Client: A tryptophan sits among charged loop residues at this site on a MORN repeat protein from Pseudomonadota. My binder is an antibody Fv.

Target: MKQNGIITNSETTTYYKNGKIHREDGPAIEWINGNKHWLLSDRLHRTDGPAIDLVETELGTVKKWSINGKYHREDGPAVEFGNGYKEWWIDGEQITEEEFNQIQESKQA

Starting binder: VH: QVQLVESGGGLVQPGGSLRLSCAASGFTVSDNRMSWVRQAPGKGLEWVSAISAKYGFTYYADSVKGRFTISRDNSKNTLYLQMNSLRAEDTAVYYCARVNMGGGDGVYLDVWGQGTLVTVSS VL: QSALTQPASVSGSPGQSITISCTGTSSNIGLFNSVSWYQQHPGKAPKLMIYGVSNRPSGVSNRFSGSKSGNTASLTISGLQAGDEADYYCSSRTLDPPSIVFGTGTKVEIK

Here is the predicted structure of the unmutated complex.
């Protein structure tokens, strides 16, 4: 039987649809410590913010933008750590900051 | 069904040139980051070059910068490595490989060709 | 140039477990989950065994497992078999430019 609904334990609340982790209107996994993952059908996905949002790690905050399971962000770095580290990703492919800027400049032309 | 087949290897004198080809089947070359990796006889694997998927940005190991050019022909679904100013230390089996970016959290070579031997000798 | 460091060889008896280390830096192993492992038999192309530190591709035996601690990744082969004699390479990504670096390679011998 495929699992639907919300499962809460001492650490997490997880949203399911058809046996897959899924939530359209918020994070599909919420940890008691404030960590959040957005997923549609077991794939990391969010259009209006980071799909992975970790509030306190040894790297500080950790934010990762993802569309349909692939790191992706068009208006900034798709990976940001609270210690200042950044990565630039388009459609699941990591590029340099300079290459990212070249792509954005070609869109403005 | 996914396959890579290298060709174009052979014997060449120092200072010479050679173009390697890598024909892909079962997937589209321009939708994937592609790489050349070489292995000198009796030695380990050495990354040589890569070309990014959509935008075609190119990357080279320092040992080959300025001498080697990676390119692709999307109409033939084929990857190339143009090797100029060849040196004895370029002698190796050359593999082409597909790079999987792991959905953002891992980078690995999931499909390899069988390799083509380049020998640079006078 | 900074290849990832592996032992030149590791040996074990049939049925035993062995572990191959792969040491790099925080910038290529410690902070990221990008380590992969390749098996290469003589005269053959490398074959992917582990990616993302600990994931096995379809068709790879569960006798192969991966892990990391700090700047060192490890490949463990349990239930060692004659077919496991090969060279093993780790790899991880580089950051600028984004590319791949390989380890020095480890020959696994069955004794």
């Amino acid at each position: 039987m495929k699992q639907n609904g919300i499962i809460t334990n001492s650490e997490t609340t997880t949203y399911y649809k058809n046996g897959k982790i899924h939530r359209e209107d918020g994070p599909a996994i919420e940890w008691i410590n404030g960590n959040k993952h957005w997923l549609l059908s077991d794939r990391l996905h969010r259009t209006d913010g980071p799909a992975i949002d970790l509030v306190e790690t040894e790297l500080g905050t950790v934010k990762k933008w993802s569309i349909n399971g692939k790191y992706h962000r068009e208006d900034g770095p798709a990976v940001e750590f609270g210690n200042g580290y950044k990565e630039w990703w388009i459609d699941g492919e990591q590029i340099t900051e300079e290459e990212f800027n070249q792509i954005q400049e070609s869109k403005q032309a | 069904q996914v396959q890579l087949v290298e060709s174009g290897g052979g014997l060449v004198q120092p200072g010479g040139s050679l173009r390697l080809s890598c024909a892909a089947s079962g997937f589209t070359v321009s939708d994937n980051r592609m790489s050349w990796v070489r292995q000198a006889p009796g030695k380990g694997l050495e990354w040589v070059s890569a070309i990014s998927a959509k935008y075609g940005f190119t990357y080279y190991a320092d040992s080959v910068k300025g001498r080697f050019t990676i390119s692709r022909d999307n109409s033939k679904n084929t990857l190339y490595l143009q090797m100029n100013s060849l040196r004895a230390e370029d002698t190796a089996v050359y593999y082409c490989a597909r790079v999987n970016m792991g959905g953002g959290d891992g980078v690995y070579l999931d499909v390899w060709g069988q390799g083509t031997l380049v020998t640079v000798s006078s | 140039q900074s290849a990832l460091t592996q032992p030149a060889s590791v040996s074990g008896s049939p049925g035993q477990s062995i572990t191959i280390s792969c040491t790099g830096t925080s910038s290529n192993i410690g902070l990221f989950n990008s380590v992969s492992w390749y098996q290469q038999h003589p005269g053959k192309a490398p074959k992917l065994m582990i990616y993302g530190v600990s994931n096995r591709p379809s068709g790879v035996s569960n006798r192969f497992s991966g892990s990391k601690s700090g700047n060192t990744a490890s490949l463990t082969i349990s239930g060692l078999q004659a077919g496991d004699e090969a060279d093993y390479y780790c790899s991880s990504r580089t950051l600028d430019p984004p590319s791949i670096v390989f380890g020095t390679g480890t020959k696994v011998e069955i004794k």

Consultant: The structures and outcomes here are model-based predictions, untested by experiment. Numbering is sequential along each chain, and residues without a heavy-chain or light-chain label, like that tryptophan, Trp89, are the target's.

Client: Light-chain Leu95 rests against Tyr85. Is Leu95→Gly expected to increase affinity?

Consultant: No real change is expected, so the start remains the incumbent, our best so far. The glycine backbone hydrogen-bonds to Gln94, perhaps offsetting the lost packing.

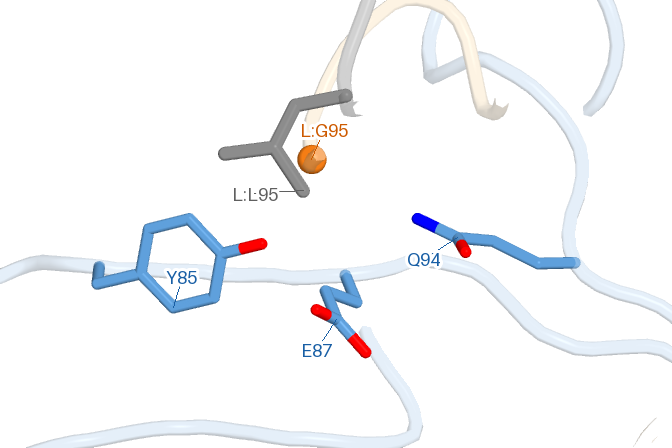
Light-chain Leu95→Gly near Tyr85 and Gln94, with the old side chain gray, the new residue orange and target residues blue. Dashes in these pictures mark polar contacts in a single prediction; the text follows the consensus of the predictions, so the two can differ.

Client: Heavy-chain Gly104 grazes Tyr71 and Trp89, while light-chain Arg93 salt-bridges Glu87 and hydrogen-bonds to Gln94. Can heavy-chain Gly104→Asn + light-chain Arg93→Leu + light-chain Leu95→Phe be regarded as beneficial?

Consultant: No, it is predicted to be detrimental. The asparagine hydrogen-bonds to Tyr71 and the phenylalanine keeps Tyr85, but losing both arginine contacts probably outweighs that.

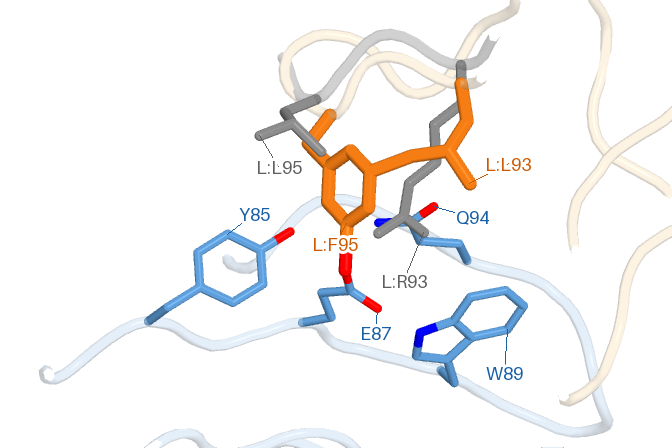
Light-chain Leu95→Phe and Arg93→Leu near Tyr85, Glu87 and Gln94.

Client: Heavy-chain Ser52 brushes Glu93, and light-chain Phe32 lies against Phe81 and Tyr85. How does heavy-chain Ser52→Tyr + heavy-chain Gly104→Asn + light-chain Phe32→Tyr look?

Consultant: Poor; predicted binding deteriorates sharply. The heavy-chain tyrosine meets Glu93 and Ile95, the asparagine only skims Tyr71, and the light-chain tyrosine gives up the aromatic packing. No single swap can be blamed.

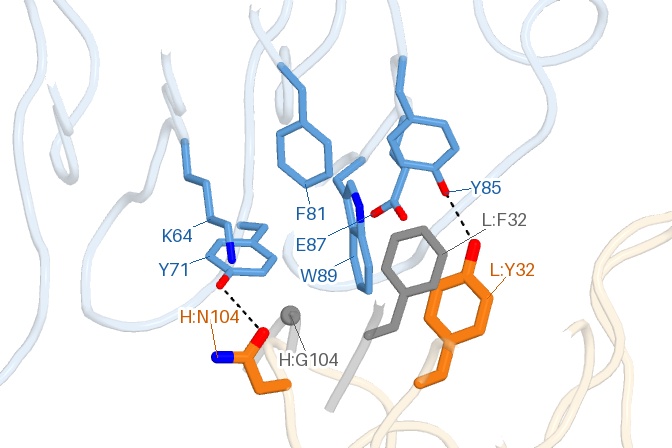
Light-chain Phe32→Tyr and heavy-chain Gly104→Asn near Tyr71, Phe81 and Tyr85.

Client: How does binding shift, if at all, with heavy-chain Ser52→Arg alone, beside Glu93?

Consultant: It shifts far downward in the model. The arginine reaches Ile95, but Glu93 loses its packing with heavy-chain Arg33 and its hydrogen bond to the heavy-chain Ala53 backbone. Bulk here seems to displace useful neighbours.

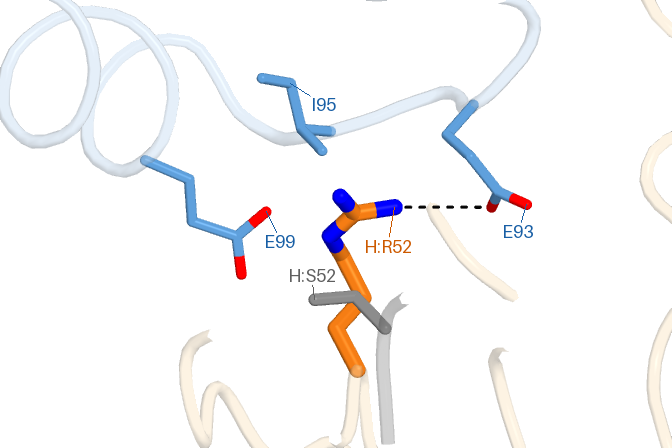
Heavy-chain Ser52→Arg near Glu93, Ile95 and Glu99.

Client: Light-chain Pro98 sits against Gln94 and Ile95. Could you help me understand how Pro98→Gly affects recognition?

Consultant: Predicted recognition improves, making this the incumbent. The glycine has no lasting contact, but light-chain Pro97 settles onto Gln94, Ile95 and Thr96, possibly because the loop is freer. The gain comes despite light-chain Phe32 leaving Phe81 and Tyr85.

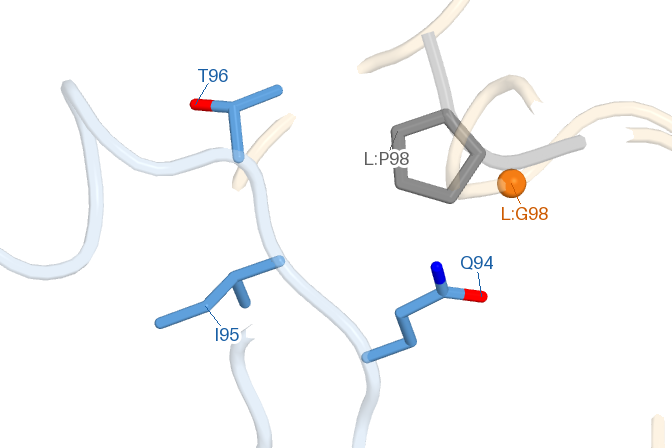
Light-chain Pro98→Gly near Gln94, Ile95 and Thr96.

Client: Heavy-chain Phe57 now covers Ile95, Glu99 and Ile103. Is binding preserved, improved or reduced following Phe57→Leu?

Consultant: Greatly reduced, by prediction. Leucine keeps the first two but misses Ile103, and other packing loosens. Spanning this patch apparently takes the larger ring.

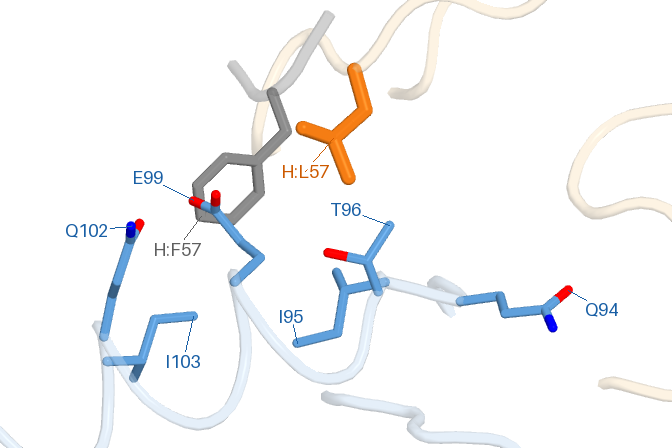
Heavy-chain Phe57→Leu near Ile95, Glu99 and Ile103.

Client: Heavy-chain Tyr55 touches Ile103, light-chain Leu31 touches Leu59, and light-chain Arg93 still holds Glu87 and Gln94. Should heavy-chain Tyr55→Phe + light-chain Leu31→Phe + light-chain Arg93→Leu increase affinity?

Consultant: No; a large decrease is expected. The binder's placement is too uncertain to read contacts from, though removing the arginine is a plausible cause.

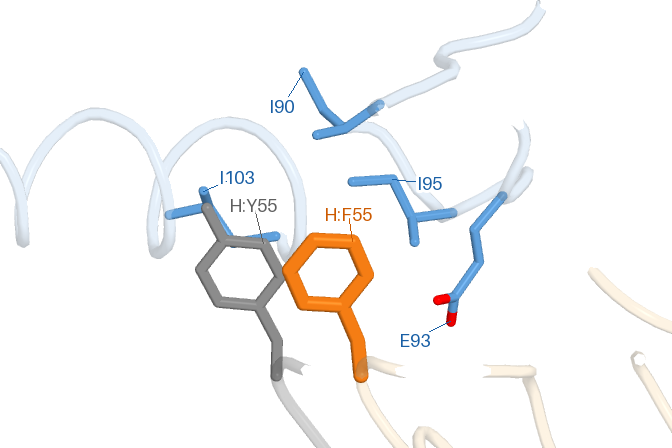
Heavy-chain Tyr55→Phe near Ile90, Ile95 and Ile103.

Client: Heavy-chain Met101 leans on Trp89, heavy-chain Gly104 hardly reaches Tyr71 and Trp89, and light-chain Leu95 meets Tyr85. Is heavy-chain Met101→Thr + heavy-chain Gly104→Glu + light-chain Leu95→Gly beneficial?

Consultant: Yes, a benefit is predicted, and all three join the incumbent. The glutamate salt-bridges Lys64, hydrogen-bonds to Tyr71 and lies along Leu44, Ile52 and Tyr71. The threonine makes only glancing contacts, and the new glycine's backbone bonds to Gln94. Meanwhile, heavy-chain Lys54 pairs with Asp91, and heavy-chain Gly102 gains backbone hydrogen bonds with Tyr71 and Gly92. The glutamate's charge and reach look well suited, but its contribution isn't isolated.

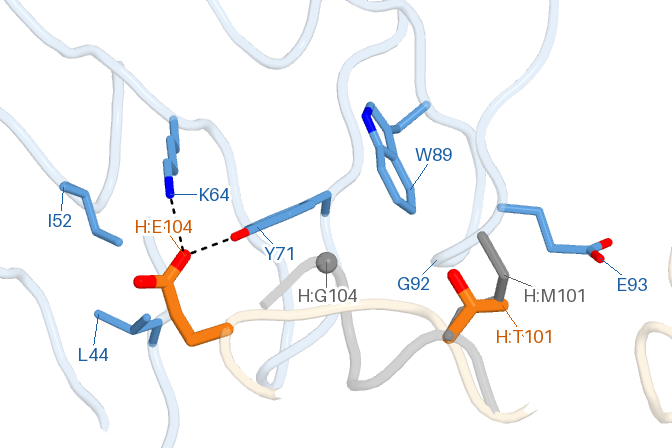
Heavy-chain Gly104→Glu and Met101→Thr near Lys64, Tyr71 and Trp89, with the old binder laid onto the new pose.

Client: Light-chain Asp96 just brushes Gln94. How does Asp96→Glu look?

Consultant: Unremarkable, with predicted binding about unchanged, so the incumbent stays. The longer acid likewise only skims Gln94, suggesting a peripheral position.

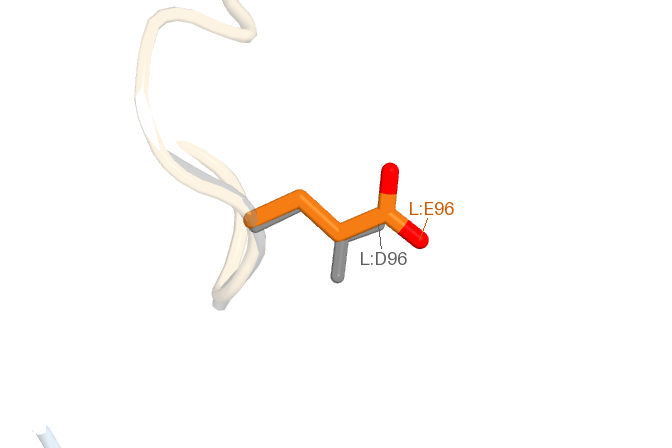
Light-chain Asp96→Glu, with no target residue close enough to draw.

Client: Can you tell me how binding shifts, if at all, with light-chain Arg93→Glu, at the contact with Glu87 and Gln94?

Consultant: Computed binding shifts steeply downward. Both bonds vanish, and the new acid sits near Glu87, probably turning attraction into repulsion.

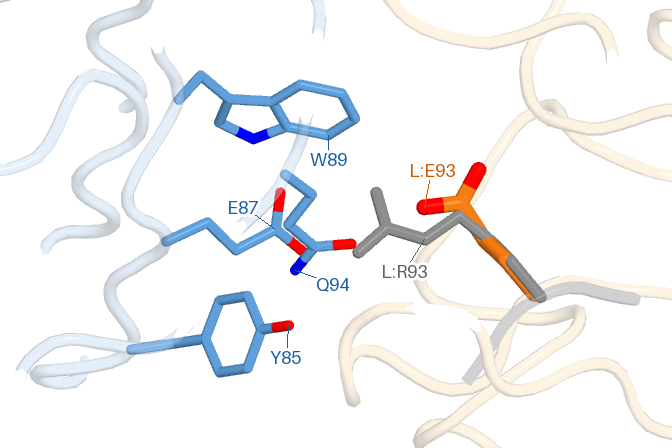
Light-chain Arg93→Glu near Glu87, Trp89 and Gln94.

Client: Heavy-chain Gly103 scarcely meets Gly69 and Tyr71. I wonder what Gly103→Leu does to recognition.

Consultant: Recognition suffers in the model. Leucine reaches Arg43 and Gly69, but heavy-chain Gly102 loses both backbone bonds and heavy-chain Lys54 loses Asp91. Glycine may permit a loop shape that side chains disturb.

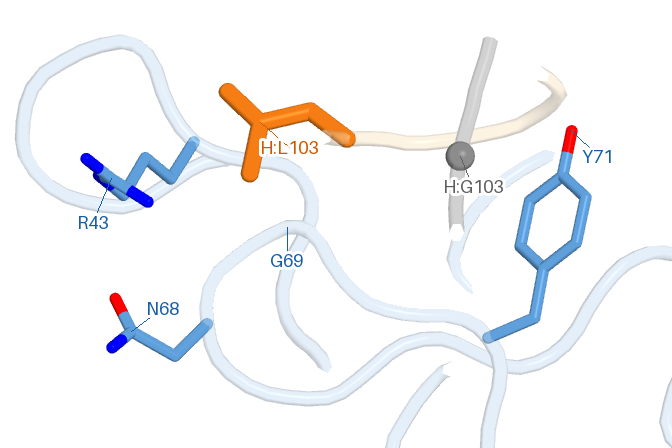
Heavy-chain Gly103→Leu near Arg43, Gly69 and Tyr71.

Client: In that loop, heavy-chain Gly102 bonds to Tyr71 and Gly92, while light-chain Leu31 now contacts Leu59, Phe81 and Tyr85. Is binding preserved, improved or reduced following heavy-chain Gly102→Val + heavy-chain Gly103→Ser + light-chain Leu31→Tyr?

Consultant: Predicted binding is much reduced. The tyrosine keeps that packing and adds a hydrogen bond to Asn83, but the valine disengages and heavy-chain Glu104 loses its bonds to Lys64 and Tyr71. A distorted heavy-chain loop is a likely explanation.

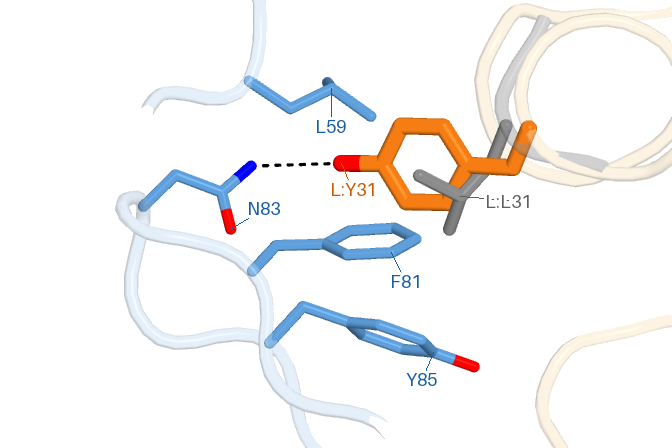
Light-chain Leu31→Tyr near Leu59, Phe81, Asn83 and Tyr85.

Client: Heavy-chain Lys54 pairs with Asp91, and its backbone bonds to Glu93. Is heavy-chain Lys54→Pro + heavy-chain Gly103→Glu + light-chain Leu31→Arg expected to increase affinity?

Consultant: No; a decrease is expected. Proline, lacking both charge and a backbone NH, loses those contacts. The glutamate merely grazes Gly69, the arginine retains only Tyr85, and heavy-chain Gly102 again loses its bonds. Any of these could contribute.

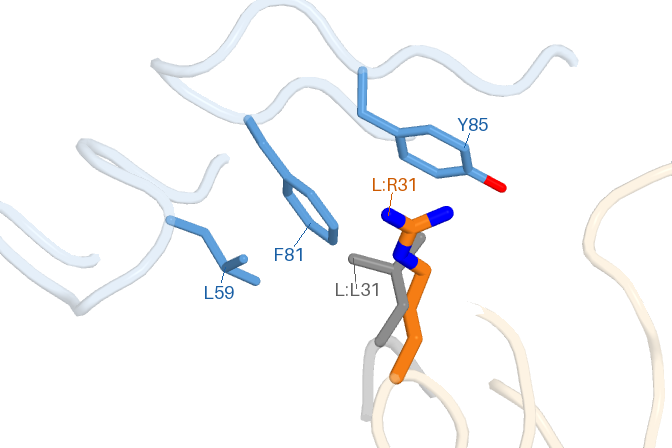
Light-chain Leu31→Arg near Leu59, Phe81 and Tyr85.

Client: Heavy-chain Tyr55 rests on Ile103. Can Tyr55→Trp be regarded as beneficial?

Consultant: No, it is predicted to be inconsequential, and the incumbent stands. Tryptophan also covers Ile103, so either ring seems adequate.

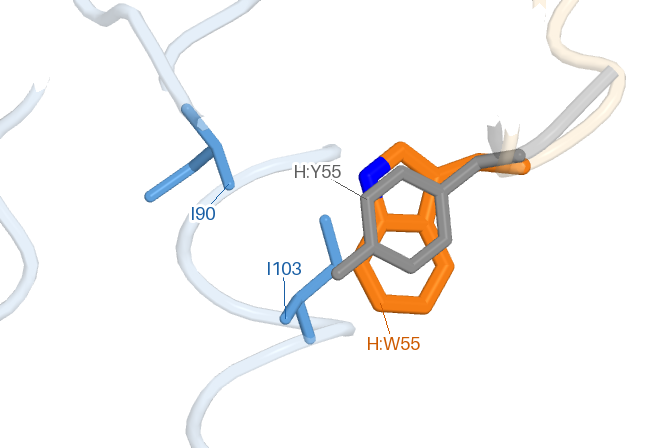
Heavy-chain Tyr55→Trp near Ile90 and Ile103.

Client: The backbones of heavy-chain Ala53 and light-chain Gly95 bond to Glu93 and Gln94, respectively. How does heavy-chain Ala53→Asn + heavy-chain Gly103→Val + light-chain Gly95→Arg look?

Consultant: Poor; modelled binding deteriorates greatly. Both bonds survive, valine meets Gly69 and arginine meets Tyr85. However, the Asp91 salt bridge and the heavy-chain Gly102 bonds disappear, as with heavy-chain Gly103→Leu, which suggests the valine is partly responsible.

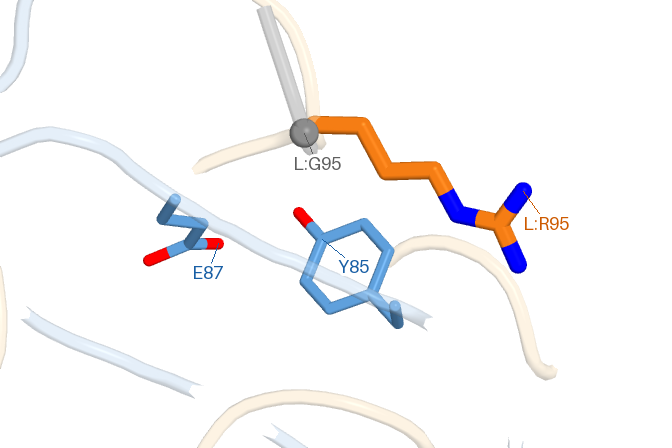
Light-chain Gly95→Arg near Tyr85 and Glu87.

Client: Take the binder residues facing Glu93, Ile103 and Glu87 again. How does binding shift, if at all, with heavy-chain Ser52→His + heavy-chain Tyr55→Val + light-chain Arg93→Phe?

Consultant: It is predicted to shift far downward. Histidine presses on Glu93, valine loses Ile103, and phenylalanine touches Gln94 without replacing the arginine's polar bonds. The damage may be shared.

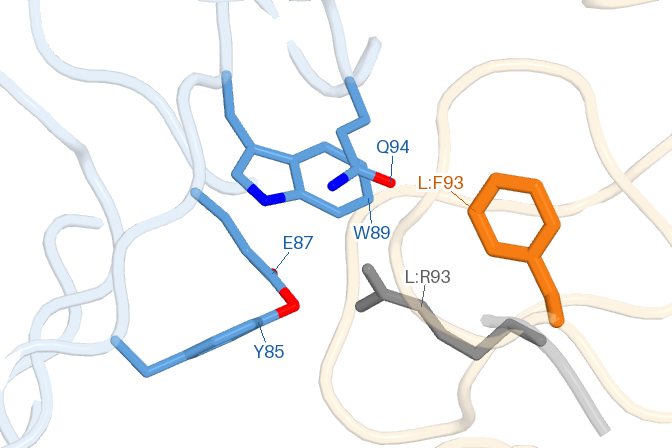
Light-chain Arg93→Phe near Glu87, Trp89 and Gln94.

Client: Which design comes out best overall?

Consultant: The one carrying heavy-chain Met101→Thr + heavy-chain Gly104→Glu + light-chain Leu95→Gly + light-chain Pro98→Gly. It is predicted to bind far better than the start, with a confidently modelled interface.

Final binder: VH: QVQLVESGGGLVQPGGSLRLSCAASGFTVSDNRMSWVRQAPGKGLEWVSAISAKYGFTYYADSVKGRFTISRDNSKNTLYLQMNSLRAEDTAVYYCARVNTGGEDGVYLDVWGQGTLVTVSS VL: QSALTQPASVSGSPGQSITISCTGTSSNIGLFNSVSWYQQHPGKAPKLMIYGVSNRPSGVSNRFSGSKSGNTASLTISGLQAGDEADYYCSSRTGDPGSIVFGTGTKVEIK

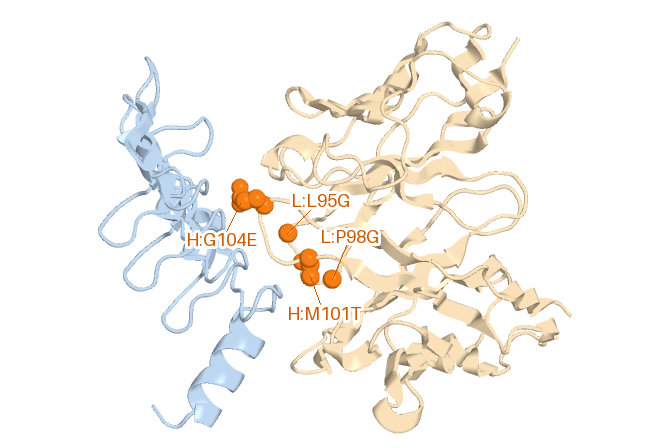
The whole final complex, target pale blue and binder pale orange, with side chains that differ from the start as orange spheres.

Client: What does this target want from a binder?

Consultant: The predictions favor matched charges: light-chain Arg93 against Glu87, heavy-chain Arg33 against Glu93, heavy-chain Lys54 against Asp91, and heavy-chain Glu104 against Lys64. Only the first is probed by a lone swap. They also favor aromatic cover for Ile103, from heavy-chain Phe57 and a tyrosine or tryptophan at heavy-chain 55, while light-chain Leu31 supplies hydrophobic contact with Leu59, Phe81 and Tyr85.

Small residues appear to matter too. Glycines at heavy-chain 102 and 103 seem to allow backbone pairing with Tyr71 and Gly92, and glycine at light-chain 98 lets the neighbouring proline engage. The predictions argue against bulk at heavy-chain 52, replacing light-chain Arg93, and gaining side-chain contacts at the cost of those backbone bonds.